The target is an ester cyclase from Actinomycetes, or possibly one domain of it: MAELSDEGSKLVRTYYEQFLTAPGDLRIADEILAPDVVFDNPISPDGIHGLPAYKEFALRWYGGFPDRVFTIDELLEQEDKVAASFTITGTHRGVFMGAAPTGERITVRGMNIFRIEEGRIKEVHAFFDPRQLLGPLGLGA

The starting binder is a nanobody: QVQLQESGGGLVQAGGSLRLSCAASGSIISDYQVGWYRQAPGKQREFVAISYKEDTLYAGSVKGRFTISRDNAKNTVYLQMNSLEPEDTAVYYCNVVIDGKQYWGQGTQVTVSA

In silico complex, binder last:
């Protein structure tokens, strides 16, 4: 029986659709992320290291943007890597990166490259213009 | 299939307290993310609190005044609401997330008078 998607693609769809998109599900992090996962992104200069820190990162999004949607625009898998372009939308309704809620909507377009190891996401490398996130919130004027 | 029933809502004066309960049946919820949301007339449903294992999160507008808790033996989630303000007036819904799917109760009305 032919599969419609690879194991890596399935993990990455779960990451966006169940872990990050509202309401979010922190239990999914325990299932799909490696305990020593590393997340490298433009707004965390030292990176996010390990599952506890990754959950804290997710909780900031959960609180800051309770209506958030992470949409996969395109997804490509080869070997142990998955590349996904995405669009994030949401309304700034909670404290996020020190900014009090502004009520502004965000639209952030970007890309993640994931490395899969032993059936779990081991590395996430994010590429996006941080002005798309920070500008609407008044953080980087 | 899990079913959620909220209770404990009512009318209270500003500065008062209420404790909401959410009893779950049809599934044990102790290992899943649970939360409270609210919806005021004419507004979108908004996040109030989330709990999963040791992790808790509160909306900024309720932090320090509201506490989410559980009694796993009773398969029940609570929201203790202190120092209530008229702006807290809403229908409050409890929620459990099981494998990425959301299950909601029918809501309980909380009305805070000046």
């Amino acid at each position: 029986m032919a599969e419609l998607s690879d194991e890596g693609s399935k993990l990455v769809r779960t990451y966006y659709e169940q872990f990050l998109t509202a309401p979010g599900d922190l239990r999914i992090a325990d299932e799909i992320l490696a305990p020593d996962v590393v997340f490298d992104n433009p707004i965390s200069p030292d990176g996010i290291h390990g599952l506890p820190a990754y959950k804290e990162f997710a909780l900031r999004w959960y609180g800051g943007f309770p209506d958030r949607v992470f949409t996969i625009d395109e997804l490509l898998e080869q070997e142990d890597k998955v590349a996904a372009s995405f669009t994030i939308t949401g309304t700034h309704r909670g404290v996020f990166m020190g900014a009090a809620p502004t009520g502004e909507r965000i639209t952030v377009r970007g890309m993640n490259i994931f490395r899969i190891e032993e059936g779990r996401i081991k590395e996430v490398h994010a590429f996006f213009d941080p002005r798309q996130l920070l500008g609407p919130l008044g953080l980087g004027a | 299939q899990v079913q959620l029933q909220e209770s404990g809502g009512g009318l209270v004066q500003a500065g008062g307290s209420l404790r909401l309960s959410c009893a779950a049946s049809g599934s044990i919820i102790s290992d899943y993310q649970v939360g409270w949301y609210r919806q005021a007339p004419g507004k979108q449903r908004e996040f109030v609190a989330i709990s999963y294992k040791e992790d808790t999160l509160y909306a900024g507008s309720v932090k320090g005044r509201f506490t989410i808790s559980r009694d796993n033996a009773k398969n029940t989630v609570y929201l203790q609401m202190n120092s209530l303000e008229p702006e807290d007036t809403a229908v409050y819904y409890c929620n459990v997330v099981i494998d990425g799917k959301q299950y909601w109760g029918q809501g309980t009305q909380v009305t805070v008078s000046a």

Residues are numbered sequentially along each chain, without an antibody numbering scheme. All structures and effects on binding are computed, and none has been tested experimentally.

The nanobody sits against a largely helical patch. In CDR1, Y32 rests on target R27 and Q33 hydrogen-bonds to the target backbone. In CDR2, Y52 and K53 engage target D30, while D55 and L57 lie against target L59. CDR3 meets the target loop around P23 and D25, and its D99 sits near the like-charged target E31. Each variant alters the working design, the best one so far.

What happens with V34→A and L57→Y? V34 has no steady target contact, while L57 packs on target L59 and Y62.

Prediction: A large loss, with no reliable binding pose. Valine 34 may support the loop from within the fold, but the two changes cannot be separated here.

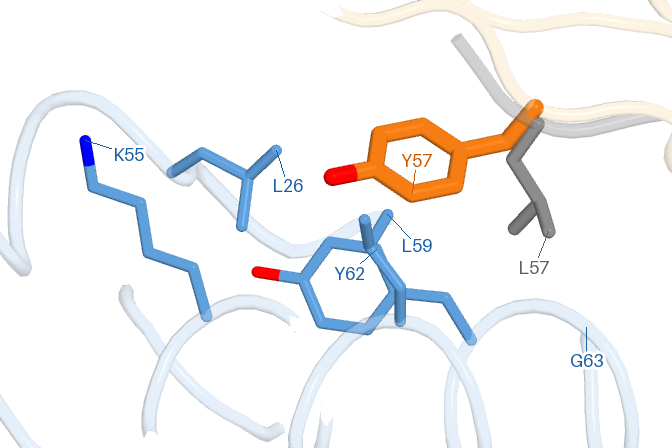
L57→Y near target L59 and Y62, with the old side chain gray, the new one orange and target residues blue. These views use one predicted model apiece and draw its polar contacts as dashes; the description keeps to bonds found in a majority of the models.

How do Y52→L and V97→I fare? Y52 lies on target L26 and R27 and hydrogen-bonds to target D30; V97 touches target D25.

Prediction: The calculation strongly disfavors them and finds no convincing pose. Leucine cannot make the hydrogen bond, though the larger isoleucine could also contribute.

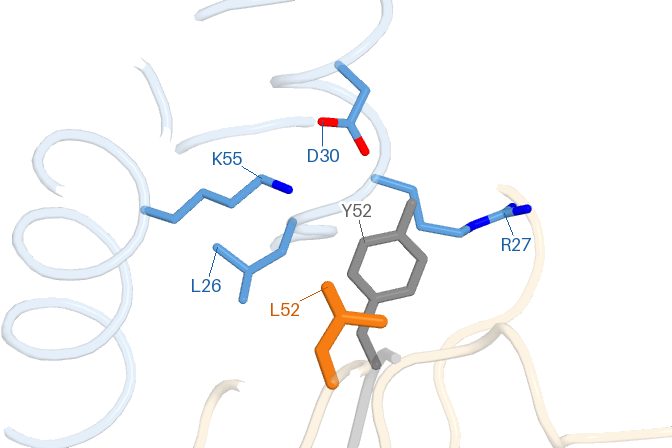
Y52→L near target L26, R27 and D30.

Consider G100→D, where the glycine's backbone hydrogen-bonds to target D25. What follows?

Prediction: The variant is expected to be a much weaker binder, and its placement is uncertain. A new negative charge beside the target's aspartate is plausibly repelled.

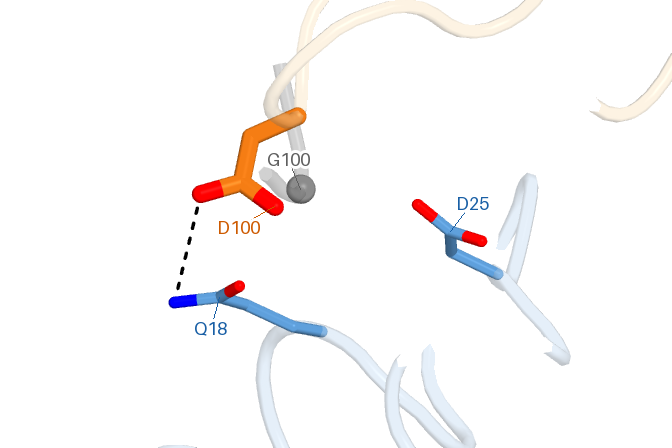
G100→D beside target Q18 and D25.

What does Y52→I do alone, at the tyrosine contacting target L26, R27 and D30?

Prediction: It is far inferior by the score, with no settled pose. A branched hydrocarbon apparently cannot replace the broad ring and its hydrogen-bonding hydroxyl.

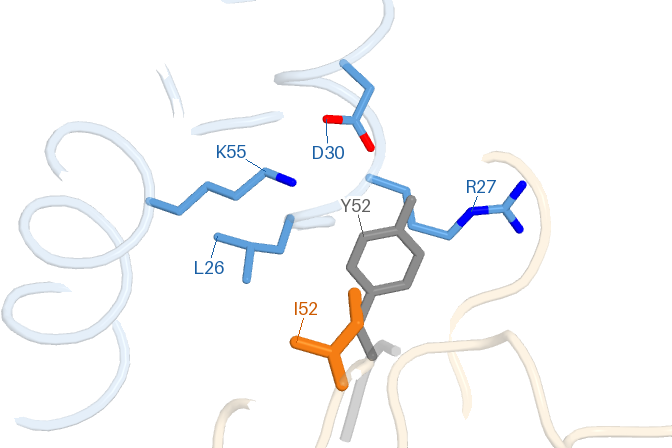
Y52→I with target L26, R27 and D30.

Q33 hydrogen-bonds to the backbone of target G24 and L26, and Q102 rests on target P23. What comes of Q33→S with Q102→R?

Prediction: A steep loss, leaving no dependable pose. Serine may be too short to reach that backbone, but the arginine's share is unknown.

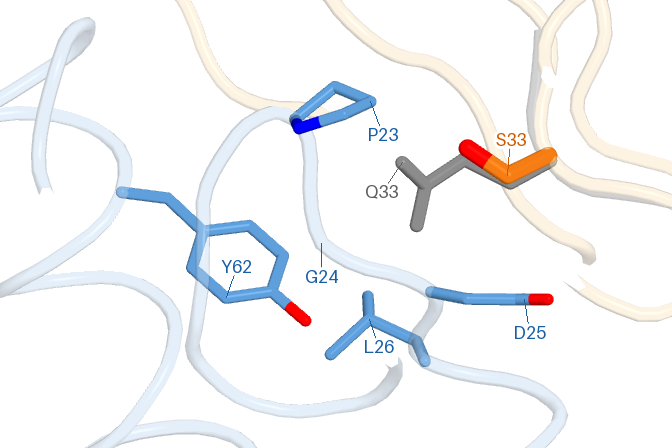
Q33→S by target G24, D25 and L26.

D31 only grazes target R27. What is the effect of D31→E?

Prediction: The score is essentially unchanged, and the working design stays. The glutamate is just as peripheral, so the extra length seems to matter little. Elsewhere, D55 forms a salt bridge with target K55, to no net benefit.

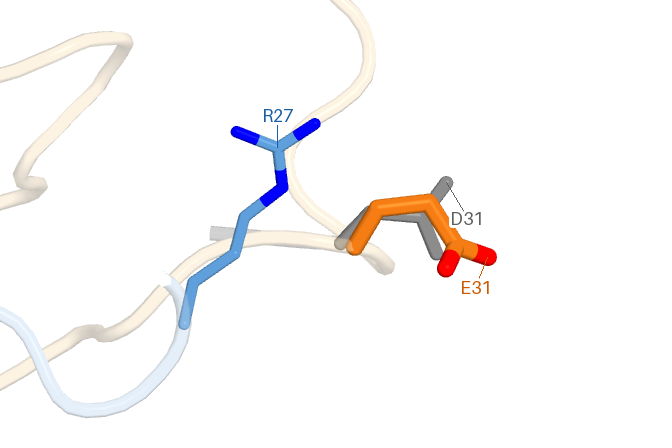
D31→E next to target R27.

How does the binder respond to D55→R and Q102→E, which replace residues touching target L59 and P23, respectively?

Prediction: It is expected to bind far more weakly, and no clear pose emerges. The arginine may be repelled by target K55, or the glutamate by target D25.

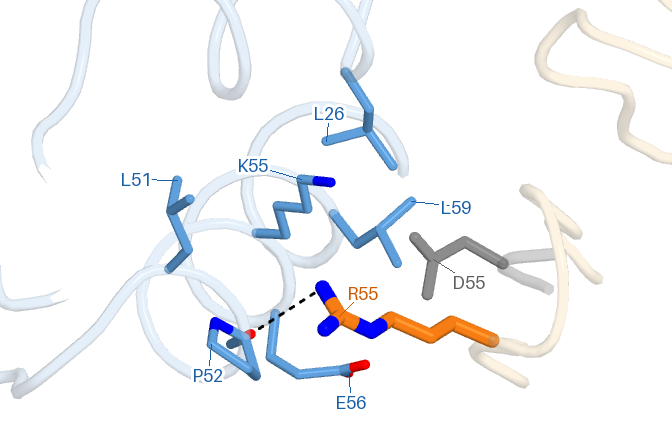
D55→R among target L26, K55, E56 and L59.

What about L57→Y with G100→H? The leucine contacts target L59 and Y62, and the glycine's backbone bonds to target D25.

Prediction: The pair is disfavored by the calculation. Y57 keeps only the contact with target L59, while H100 hydrogen-bonds to target Q18 and packs on target Q18 and I28. Binder F47 reaches target G63, and D99 no longer crowds target E31. These contacts do not readily explain the loss.

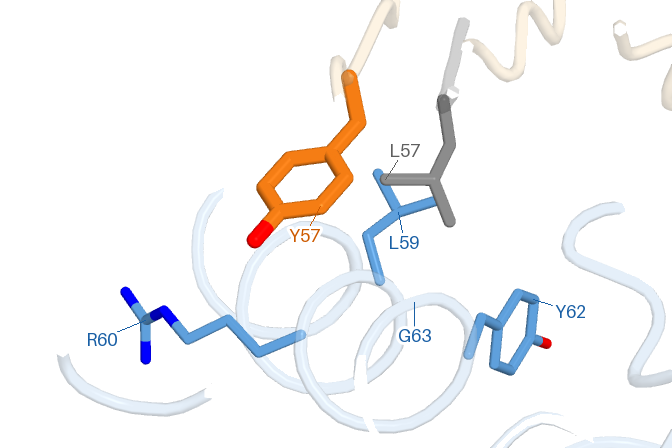
L57→Y facing target L59, R60, Y62 and G63.

Both D55 and L57 touch target L59, and L57 also meets target Y62. How do D55→I and L57→Y perform together?

Prediction: A gain, and both changes enter the working design. I55 packs on target L26 and K55, and Y57 on target L59. In the framework, Q44 hydrogen-bonds to target R93 and F47 meets target G63; the like-charge contact of D99 disappears. Isoleucine probably suits the leucine and the lysine's hydrocarbon stem, although neither change is tested alone.

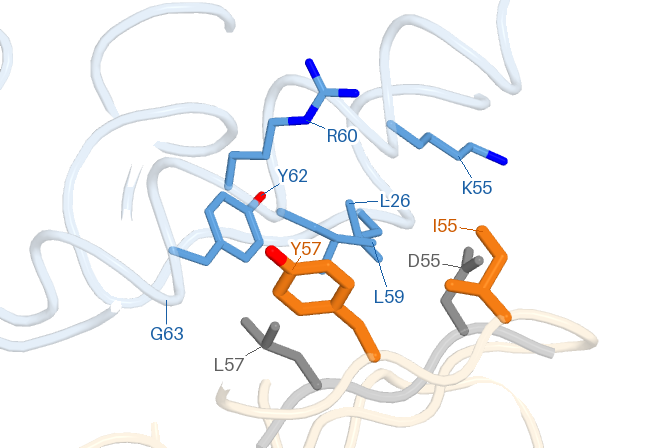
D55→I and L57→Y against target L26, K55, L59 and Y62.

With I55 now lying on target L26 and K55, what does I55→S do?

Prediction: The result is much inferior by the score and lacks a trustworthy pose. Small, polar serine presumably gives up useful nonpolar packing.

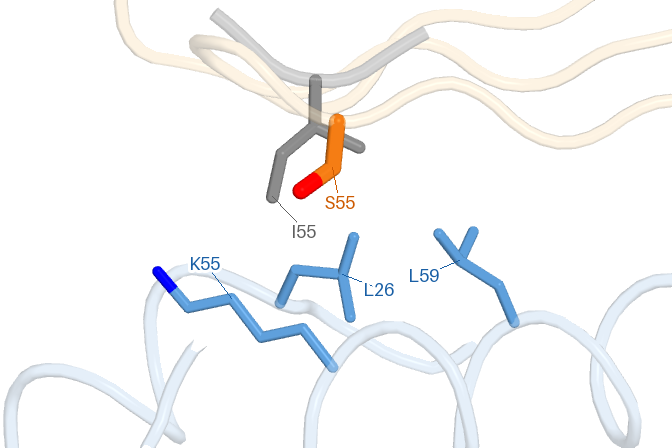
I55→S near target L26, K55 and L59.

What results from Q33→I, at the glutamine bonded to the backbone of target G24 and L26?

Prediction: A large loss, with the binder's position unresolved. Isoleucine's side chain cannot hydrogen-bond, which suggests that those backbone bonds anchor the interface.

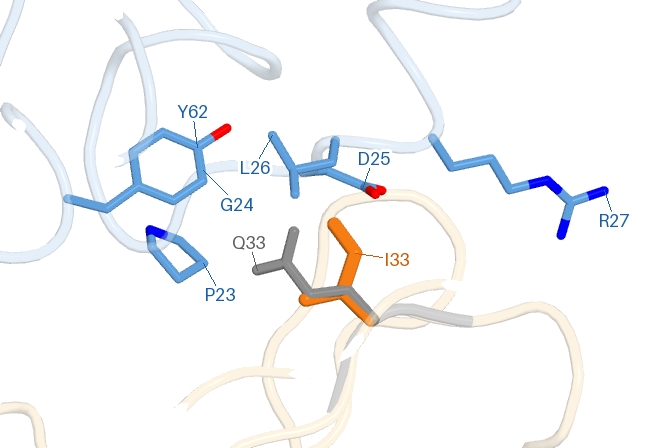
Q33→I alongside target G24, D25 and L26.

D31 brushes target R27, while Y32 now both packs on it and hydrogen-bonds to it. How do D31→L and Y32→W compare?

Prediction: The calculation disfavors them heavily and yields no reliable pose. Removing an acid and adding nonpolar bulk may both be poor matches for the arginine.

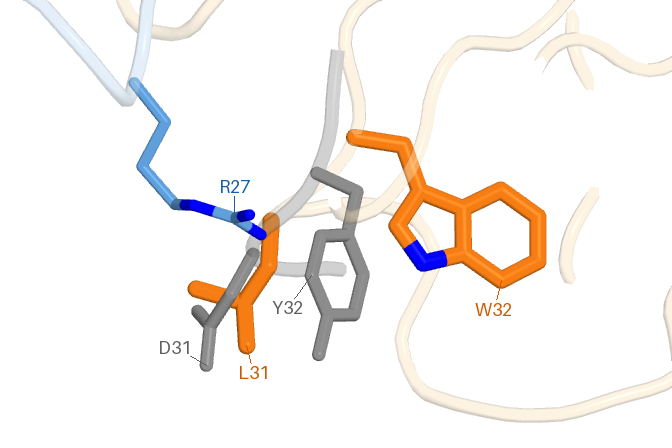
D31→L and Y32→W around target R27.

What follows I50→W and Y57→D? Both old residues pack on target L59, and I50 also touches target Y62.

Prediction: A far weaker binder is expected, with no firm placement. Tryptophan may overfill the space, or aspartate may put a charge against the leucine.

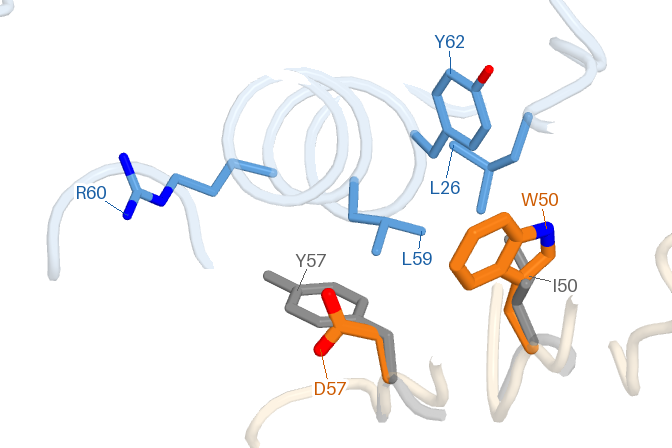
I50→W and Y57→D near target L26, L59, R60 and Y62.

I28 has no steady target contact, and G100 now only skims target Q18 and D25. What do I28→D and G100→R bring?

Prediction: This variant is superior by the score, and both changes carry forward. R100 forms a salt bridge with target E31, hydrogen-bonds to target T14 and packs on target Q18 and I28. Binder D28 remains out of steady contact. Binder E46 pairs with target R93 as Q44 lets go of it, D31 gains a backbone hydrogen bond with target R27, and I50 leaves target L59. Arginine's reach and positive charge are the likelier cause, though its effect is not isolated.

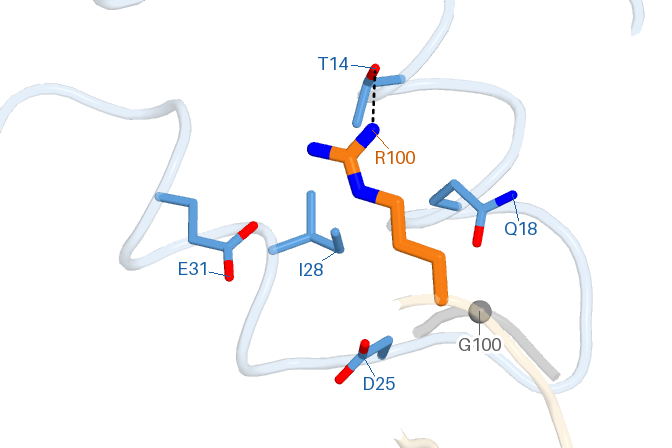
G100→R with target T14, Q18, I28 and E31.

How do Y52→M and Y57→D fare? Y52 lies across target L26, R27 and D30, hydrogen-bonding to the last, and Y57 covers target L59.

Prediction: A severe loss, without a convincing pose. Two aromatic rings and the hydroxyl bond to target D30 go at once, so either change could be responsible.

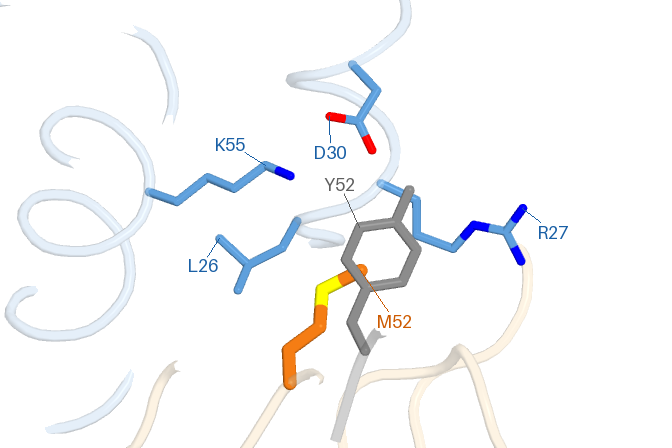
Y52→M beside target L26, R27 and D30.

Y32 packs on target R27. What is the effect of Y32→D?

Prediction: The variant is expected to be a stronger binder and becomes the working design. D32 forms a salt bridge with target R27, so charge pairing seems to serve better here than ring packing. Binder Q102 adds a hydrogen bond to the backbone of target G24, while some packing is lost, including that of I55 on target L26.

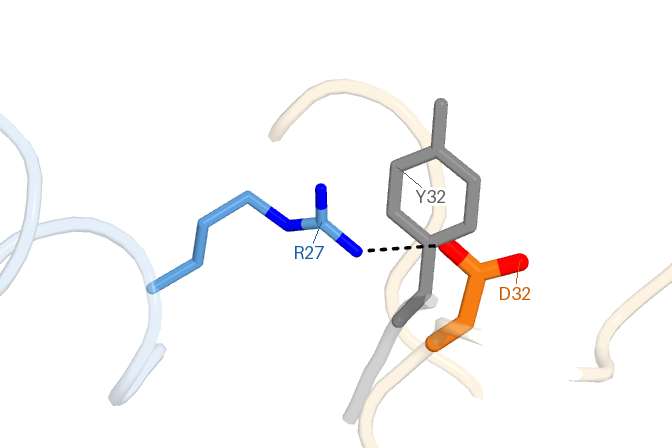
Y32→D next to target R27.

What happens with D31→L and Y52→H? D31 has a backbone hydrogen bond with target R27, and Y52 still contacts target L26, R27 and D30.

Prediction: The pair is strongly disfavored by the calculation, and no dependable pose appears. Histidine may be too short to bridge to target D30, and leucine removes a negative charge near target R27.

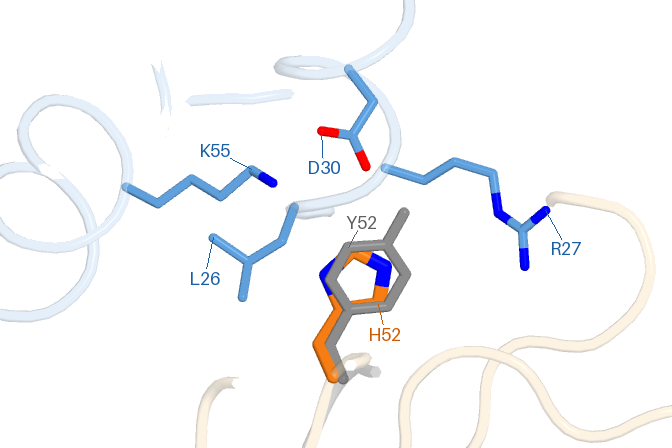
Y52→H among target L26, R27 and D30.

The best design overall carries I28→D, Y32→D, D55→I, L57→Y and G100→R. It is expected to be a much stronger binder than the start, and its interface is modeled with confidence.

Its sequence is: QVQLQESGGGLVQAGGSLRLSCAASGSDISDDQVGWYRQAPGKQREFVAISYKEITYYAGSVKGRFTISRDNAKNTVYLQMNSLEPEDTAVYYCNVVIDRKQYWGQGTQVTVSA

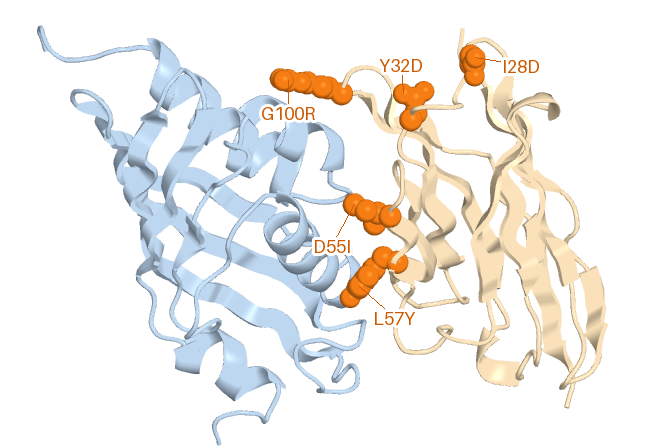
The final complex, with the target pale blue, the binder pale orange and side chains that differ from the start as orange spheres.

For this target, the predictions favor keeping two anchors: binder Q33, bonded to the backbone of target G24 and L26, and binder Y52, whose ring covers target L26 and R27 while it bonds to target D30. Every variant replacing either is a predicted loss. Around them, the models favor complementary charges: aspartate at binder 32 for target R27 and arginine at binder 100 for target E31, alongside binder K53 paired with target D30 and framework E46 with target R93. Toward target K55, L59 and Y62, they favor the hydrophobic surface of binder I50, I55 and Y57.

The calculations argue against aspartate at binder 100 and serine at 55. Leucine at 31, tryptophan at 32 or 50, arginine at 55 and aspartate at 57 also appear unpromising, though each is seen only alongside another change.